The surface this minibinder covers on dephospho-CoA kinase from Fructilactobacillus is built mostly from helices and the loops beside them. A stretch rich in lysine and arginine lies to one side, valine and tyrosine side chains occupy the middle, and a patch of tryptophan, valine and leucine lies to the other side, edged by a glutamate. Every structure here is a prediction, and each effect on binding is a computed judgment of the modelled interface, not a measurement.

The target sequence is: MTKVIALTGGIASGKSTVGKLLKDKNFDVIDLDKTVHDLENENKDVINKIVKLFGVKTTNNGKINRSQLAEIVFNDKNALKRLVRILNPFLIKEINSHTDEDVIFIEAPTLFENGLQVYVDKIIMIACDPVIQMQRLIKRNTISISKANLLMKSQWPQSVKKELSDVVIDSTNGIDELKKQVLCLLDDLR

The starting binder is: MKEELKKLIKEVLTAEVMKKKANEFVSFMMKKYGYTKEEAENEFSLIAFDINAYFYELVKKEEN

Predicted structure:
């Protein structure tokens, strides 16, 4: 049976760096944010369902306008749940499509926020000092301090995610130290 | 965050606990109501979303 391992952590914590390292080591890594992005750009059934629920204002050139959709579901739990109802069947199918693998990884930054922990066997949390996390978010996304703070507050606290995770690795001290921790973790898997 | 809430979250929201609940729910819905496995899994994912959303609001209250 395929073992499903989630990579989670807050925004700008280094999940994509870990995912890239795992791919370089020939593991399958599913990026759930990319899966959602692809559905919203390319899947006509998904796009039509979103338009039916939230209106044509959620489209731009026949694709979902992601920032407009984010505004609609921001702080509206019922709207978010309706969107999750549309997306979850495709996400579950994507995860389950890897039945021939011994191990797969999923990058799921909102694993807990979206209730996706039910689909995984183990959880690796990538933690980061909040000050360092904020600095990385501002630099990488070229956004204001106030917007970065809003994004960080929209996620569960790291302390709770750590308690729910099987393994915690830390990106505070940079990419090289993070990679060392990942390599140690992989030795235990192989 | 208060230690009591943290303890409750660990008892309810871990992958192990949630998978056990999911398996029980899926089996019941398939046997009792003729759901396919996929249909039952999709419905439980929304139940999990609701449970997690409720606990998120409690965590937010404790931090304010």
């Amino acid at each position: 049976m395929t073992k499903v391992i989630a990579l989670t952590g807050g925004i700008a914590s280094g999940k994509s760096t870990v995912g890239k390292l795992l791919k370089d080591k020939n593991f399958d890594v599913i990026d759930l944010d990319k899966t959602v992005h692809d559905l919203e750009n390319e899947n006509k059934d998904v796009i039509n369902k979103i338009v039916k629920l939230f209106g044509v204002k959620t489209t731009n050139n026949g694709k979902i306008n992601r920032s407009q959709l984010a505004e609609i579901v921001f702080n509206d739990k019922n709207a978010l749940k309706r969107l999750v109802r549309i997306l979850n069947p495709f996400l579950i199918k994507e995860i389950n499509s890897h039945t021939d693998e011994d191990v797969i990884f999923i990058e799921a930054p909102t694993l807990f926020e979206n209730g996706l922990q039910v689909y995984v066997d183990k959880i690796i949390m990538i933690a980061c000092d909040p000050v360092i996390q904020m600095q990385r978010l501002i630099k990488r996304n070229t956004i204001s301090i106030s917007k970065a703070n809003l994004l960080m507050k929209s996620q569960w606290p790291q302390s709770v995610k750590k308690e729910l995770s099987d393994v915690v690795i830390d990106s505070t001290n940079g990419i090289d130290e993070l990679k060392k921790q990942v390599l140690c973790l992989l030795d235990d898997l192989r | 965050m208060k230690e009591e809430l943290k303890k409750l979250i660990k008892e309810v929201l871990t992958a192990e606990v949630m998978k056990k609940k999911a398996n029980e729910f899926v089996s019941f819905m398939m046997k009792k109501y003729g759901y396919t496995k996929e249909e039952a899994e999709n419905e439980f994912s929304l139940i999990a979303f609701d449970i997690n959303a409720y606990f998120y609001e409690l965590v937010k209250k404790e931090e304010n």

The binder has three helices. The first lies against the target's Val160, Glu163 and Leu164, the second meets Val118 and Asp121, and the long third helix runs from the target's Tyr119, past Arg85 and Lys81, to Trp156. Each trial mutates the best design so far, called the template, and is compared with it.

What does S45G, in the binder's third helix, do? It scores above the starting design and becomes the template. Ser45 hydrogen-bonds to the target's Asn88 and rests against Tyr119. Gly45 gives up the Asn88 bond but hydrogen-bonds to Tyr119 through its backbone, while the binder's Ala48 shifts from the target's Gly115 to Val118. Removing the side chain probably lets the helix settle closer, enough to offset glycine's usual cost in helix stability.

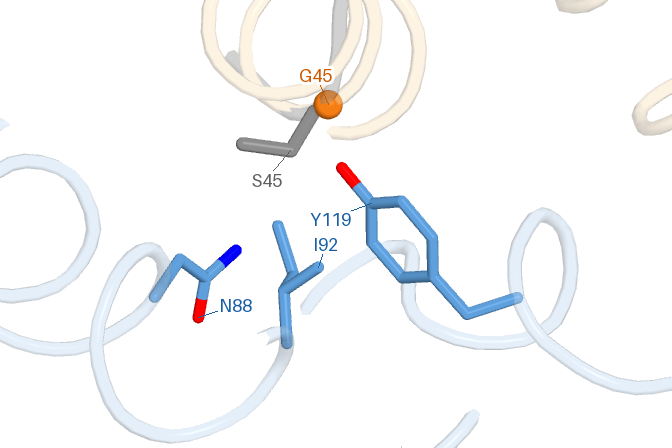
S45G is shown with the old residue in gray, the new one in orange, and the target's Asn88, Ile92 and Tyr119 in blue. Each close-up shows one of several predicted models, with close polar atoms joined by dashes; the text counts only contacts that most of the models share.

How does E41R, a charge reversal one turn earlier, fare? It is predicted to be neutral, and the template stays. Both Glu41 and Arg41 hydrogen-bond to the target's Tyr119 through the backbone, which may be why the side chain's charge matters so little.

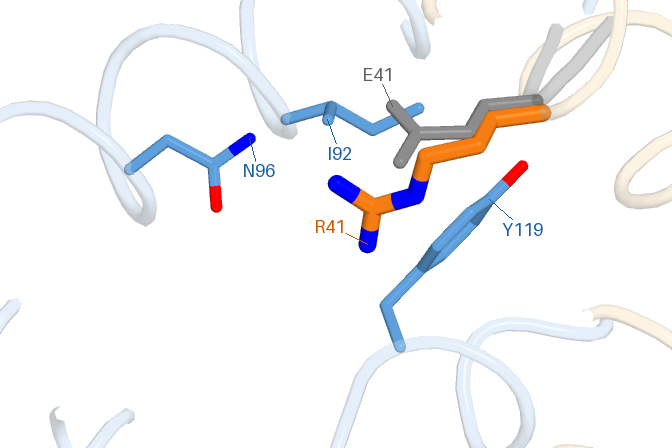
E41R is shown with the target's Ile92, Asn96 and Tyr119.

What about Y56I, farther along the same helix? This variant ranks higher and is the new template. Tyr56 lies against the target's Trp156 and hydrogen-bonds to the backbone of Lys153. Ile56 drops that bond, keeps Trp156 and adds Val160. Elsewhere, the binder's Ile9, Leu13 and Val59 lose touch with the target's Val160, Trp156 and Pro157, respectively. A compact, branched hydrocarbon seems to fit this nonpolar patch well enough to outweigh those losses.

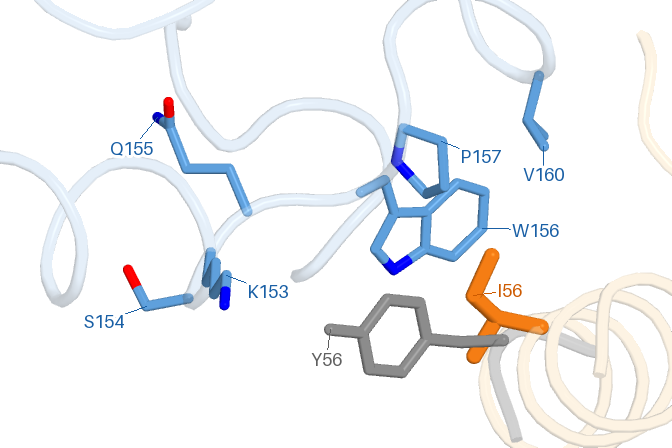
Y56I is shown with the target's Lys153, Ser154, Gln155, Trp156, Pro157 and Val160.

What happens with M18F+L46D, which alters the second and third helices together? The pair scores far below the template and is dropped. Phe18 keeps methionine's contact with the target's Val118 and adds Gln117. Asp46, like leucine, touches the target's Lys81 and Arg85, and it forms a salt bridge with Arg85. The binder's Glu57 also pairs with the target's Lys77.

However, the binder's Ala15 loses the target's Val120 and Ile123, and Glu41 loses its bond to Tyr119. The bulky ring may displace the second helix, or aspartate may be a poor partner for the hydrocarbon stems of lysine and arginine. Neither mutation is tried alone, so the blame cannot be assigned.

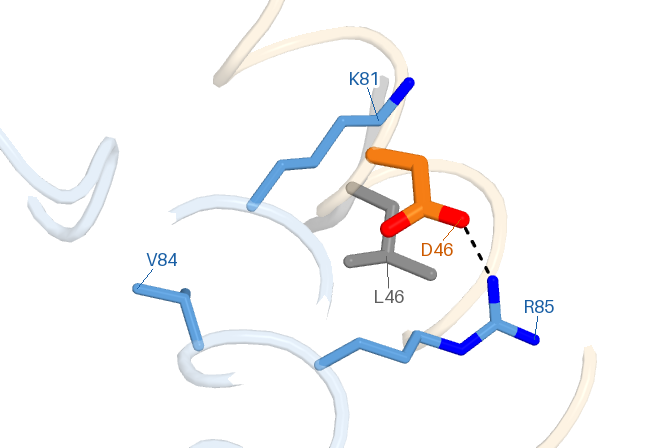
L46D is shown with the target's Lys81, Val84 and Arg85.

Does F44M, in the third helix, make a difference? It is predicted to be tolerated, with no clear gain, and is not kept. Methionine takes over phenylalanine's contact with the target's Val118, while the binder's Met18 picks up the target's Gln117 and Ala48 picks up Gly115. Either nonpolar side chain appears adequate here.

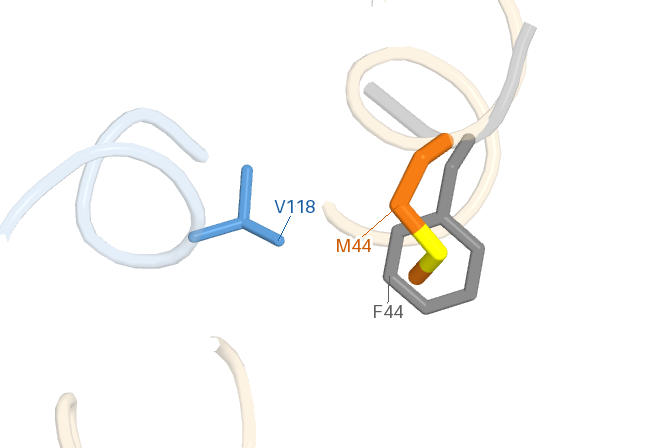
F44M is shown with the target's Val118.

What does M1F do at the binder's N-terminus? It is predicted to be strongly deleterious, so methionine stays. Met1 leans on the target's Val160, whereas Phe1 makes no lasting contact with the target. A flexible chain may reach where a rigid ring cannot, though the lost contact hardly explains so large a drop.

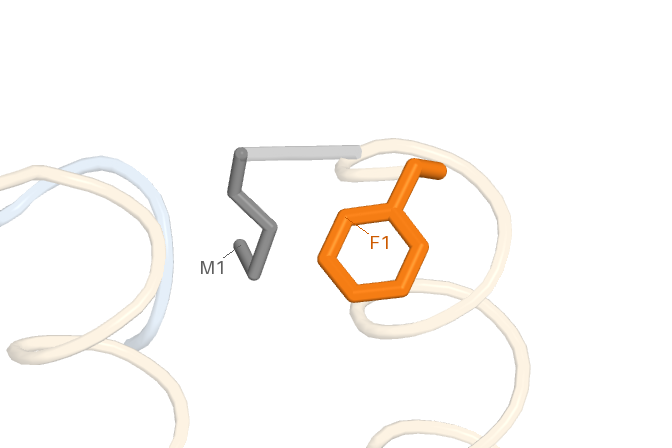
M1F is shown with the old binder laid onto the new pose and no target residue close enough to draw.

How does position 56 respond to a charge, with I56D? The design ranks far lower, and isoleucine remains. Asp56 forms a salt bridge with the target's Lys77 and both touches and hydrogen-bonds to Trp156, but it loses Val160. The binder's Leu13 regains Trp156, and Val59 and Glu63 meet the target's Pro157, while Ala15 and Ala48 lose the target's Val120 and Val118, respectively.

A carboxylate is costly to strip of water, and the new polar bonds probably cannot repay that cost beside a nonpolar patch. This fits the order at this position: isoleucine, then tyrosine, then aspartate.

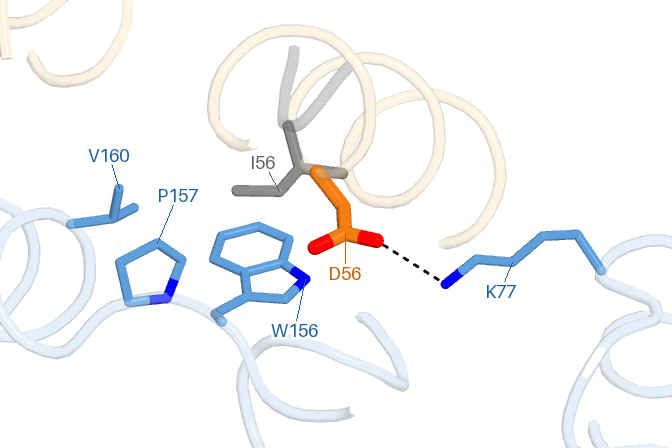
I56D is shown with the target's Lys77, Trp156, Pro157 and Val160.

What comes of A22G+F44M? The combination is predicted to be beneficial and becomes the template. Position 22, in the binder's second helix, only grazes the target's Val118 as either alanine or glycine. Met44 now reaches the target's Tyr119 as well as Val118, and the binder's Met18 again picks up Gln117.

F44M alone is neutral on the same template, so the gain appears to need A22G. Removing a methyl group may give Met44 room to settle, but without a trial of A22G alone, it is unclear whether the methionine contributes.

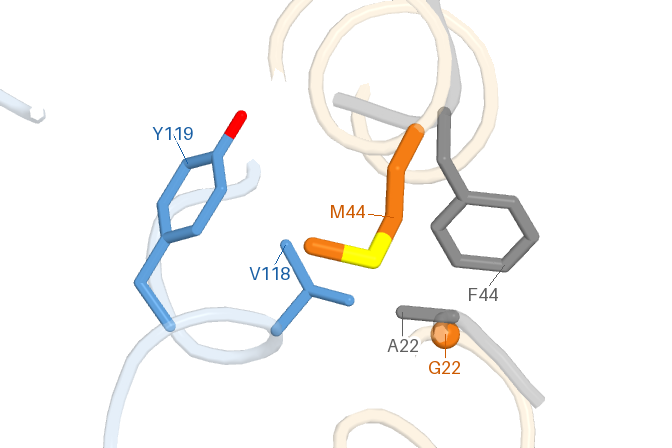
A22G+F44M is shown with the target's Val118 and Tyr119.

How does N23D+F25Y, in the second helix, compare? It scores level with the template and is not adopted. Neither position holds a contact with the target before or after, so the added charge and hydroxyl group presumably have little to act on.

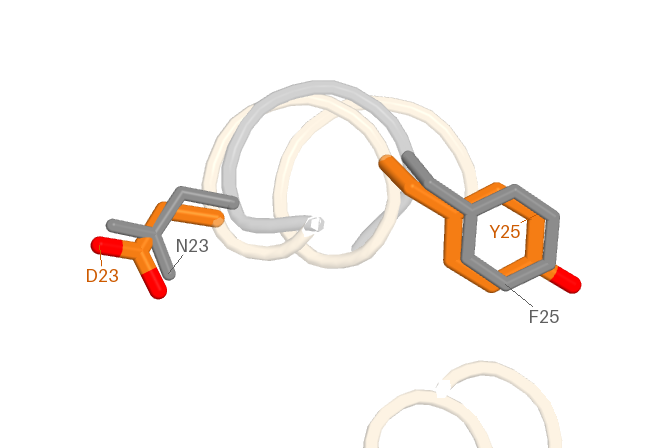
N23D+F25Y is shown, with no target residue close enough to draw.

What is the effect of V12H in the first helix? The prediction is neutral, and valine stays. Although its neighbor Leu13 is part of the interface, neither Val12 nor His12 engages the target.

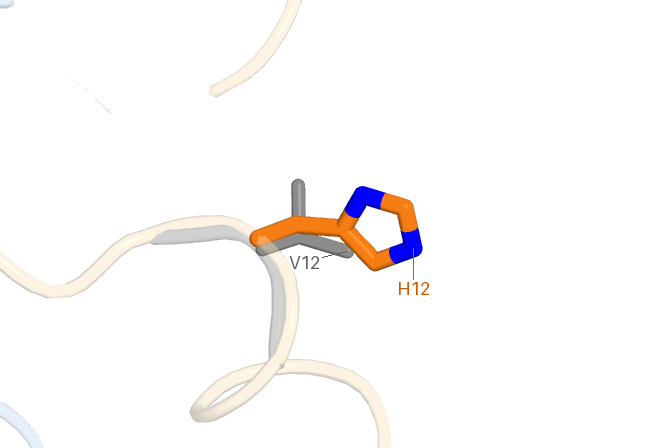
V12H is shown, with no target residue close enough to draw.

And K7E+N23D, which makes the binder more acidic? This pair ranks about the same, leaving the template in place. Both positions are off the interface, before and after. The salt bridge between the binder's Lys19 and the target's Asp121 disappears without a clear penalty, which suggests it is dispensable.

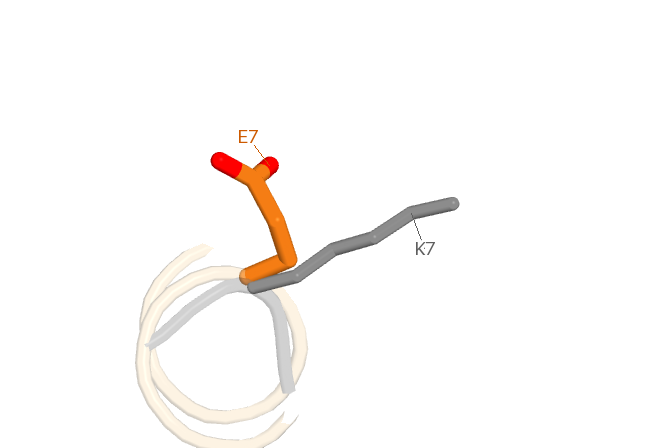
K7E is shown, with no target residue near enough to appear.

What if the pair is K7E+Y54F instead? It is predicted to be tolerated, with no improvement to carry forward. Position 7 again makes no steady contact, and neither does position 54 in the third helix, with or without its hydroxyl group.

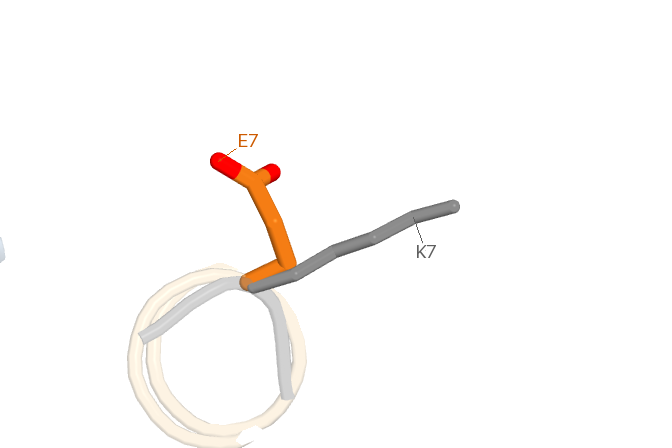
K7E from the K7E+Y54F variant is shown, with no target residue close enough to draw.

How does Y54F do by itself? It too scores alongside the template and is set aside. The ring still has no regular partner on the target. The result also suggests that the preceding pair is not hiding two opposing effects.

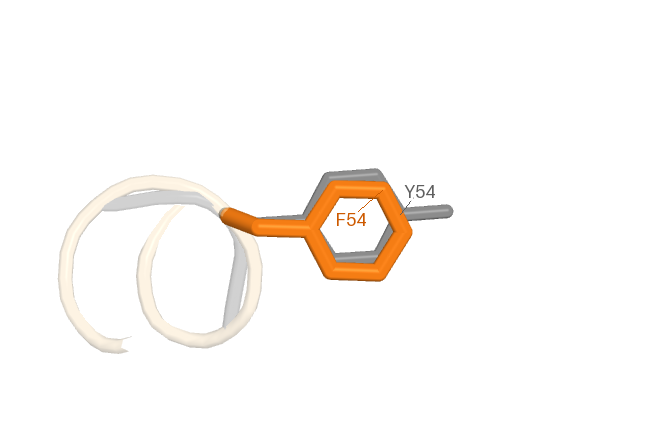
Y54F is shown, with no target residue close enough to draw.

What does K6R+E38R do, with one arginine in the first helix and another in the third? It is predicted to be damaging and is discarded. Lys6 rests against the target's Glu163, and Arg6 keeps that contact while adding a salt bridge to it and a hydrogen bond to Ser159. But the binder's Lys10 loses its own bridge to Glu163, so one ion pair simply replaces another.

Meanwhile, the binder's Glu38 pairs with the target's Lys93, whereas Arg38 finds no partner. Swapping attraction for like charges is a plausible cause of the decline, though the two mutations are not separated.

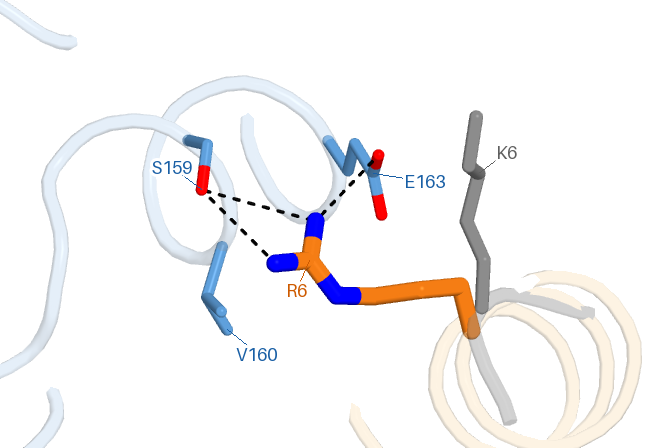
K6R is shown with the target's Ser159, Val160 and Glu163.

What follows from N52Q, which lengthens a third-helix side chain by one methylene? It scores far below the template, and asparagine stays. Both amides hydrogen-bond to the target's Gln117 and the backbone of Phe112, and both lie against Trp156. The visible changes are elsewhere: the binder's Leu13 loses its backbone hydrogen bond to Gln117, and Met1 gains a contact with Glu163. The longer side chain may crowd a snug site and disturb the bonding around Gln117, but the contacts only partly account for the size of the effect.

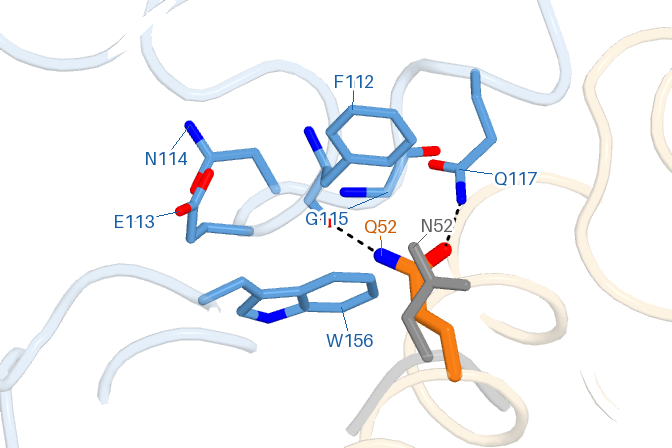
N52Q is shown with the target's Phe112, Glu113, Asn114, Gly115, Gln117 and Trp156.

The best design overall carries A22G+F44M+S45G+Y56I. It ranks far higher than the starting binder, and its interface is predicted with confidence.

Its sequence is: MKEELKKLIKEVLTAEVMKKKGNEFVSFMMKKYGYTKEEAENEMGLIAFDINAYFIELVKKEEN

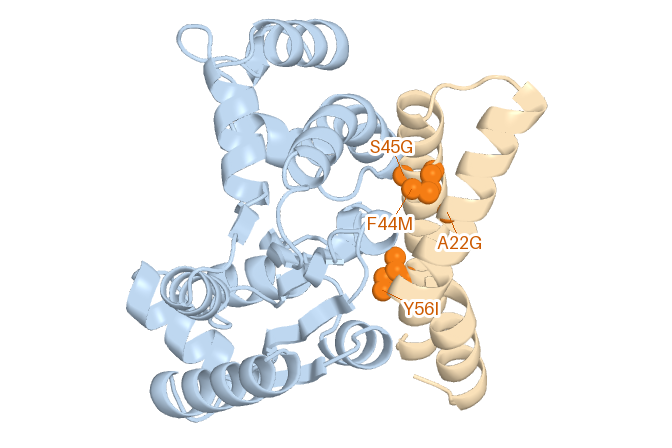
The final complex is shown with the target in pale blue, the binder in pale orange, and the side chains that differ from the start as orange spheres.

For this target, the predictions favor a close fit over extra polar bonds. Around the target's Val118 and Tyr119, they favor glycine at binder position 45, and glycine at 22 together with methionine at 44. Against the target's Trp156 and Val160, they favor a compact hydrophobe such as isoleucine at 56, with methionine retained at position 1. Position 52 does best with asparagine's short amide, linking the target's Phe112 backbone and Gln117.

The binder's Phe49, lying against the target's Leu80, Lys81, Val84 and Asn114, persists in the final model. So do the salt bridges from binder Glu38, Glu43, Asp50 and Lys10 to target Lys93, Arg85, Lys81 and Glu163, respectively, although none of these residues is tested alone. Binder positions 7, 12, 23, 25, 41 and 54 accept the substitutions tried without benefit.

The changes the predictions argue against are aspartate at 56, glutamine at 52, phenylalanine at 1, and the pairs M18F+L46D and K6R+E38R. Several of these create a new salt bridge and still rank lower, so an added ion pair is worth pursuing only if the surrounding fit survives.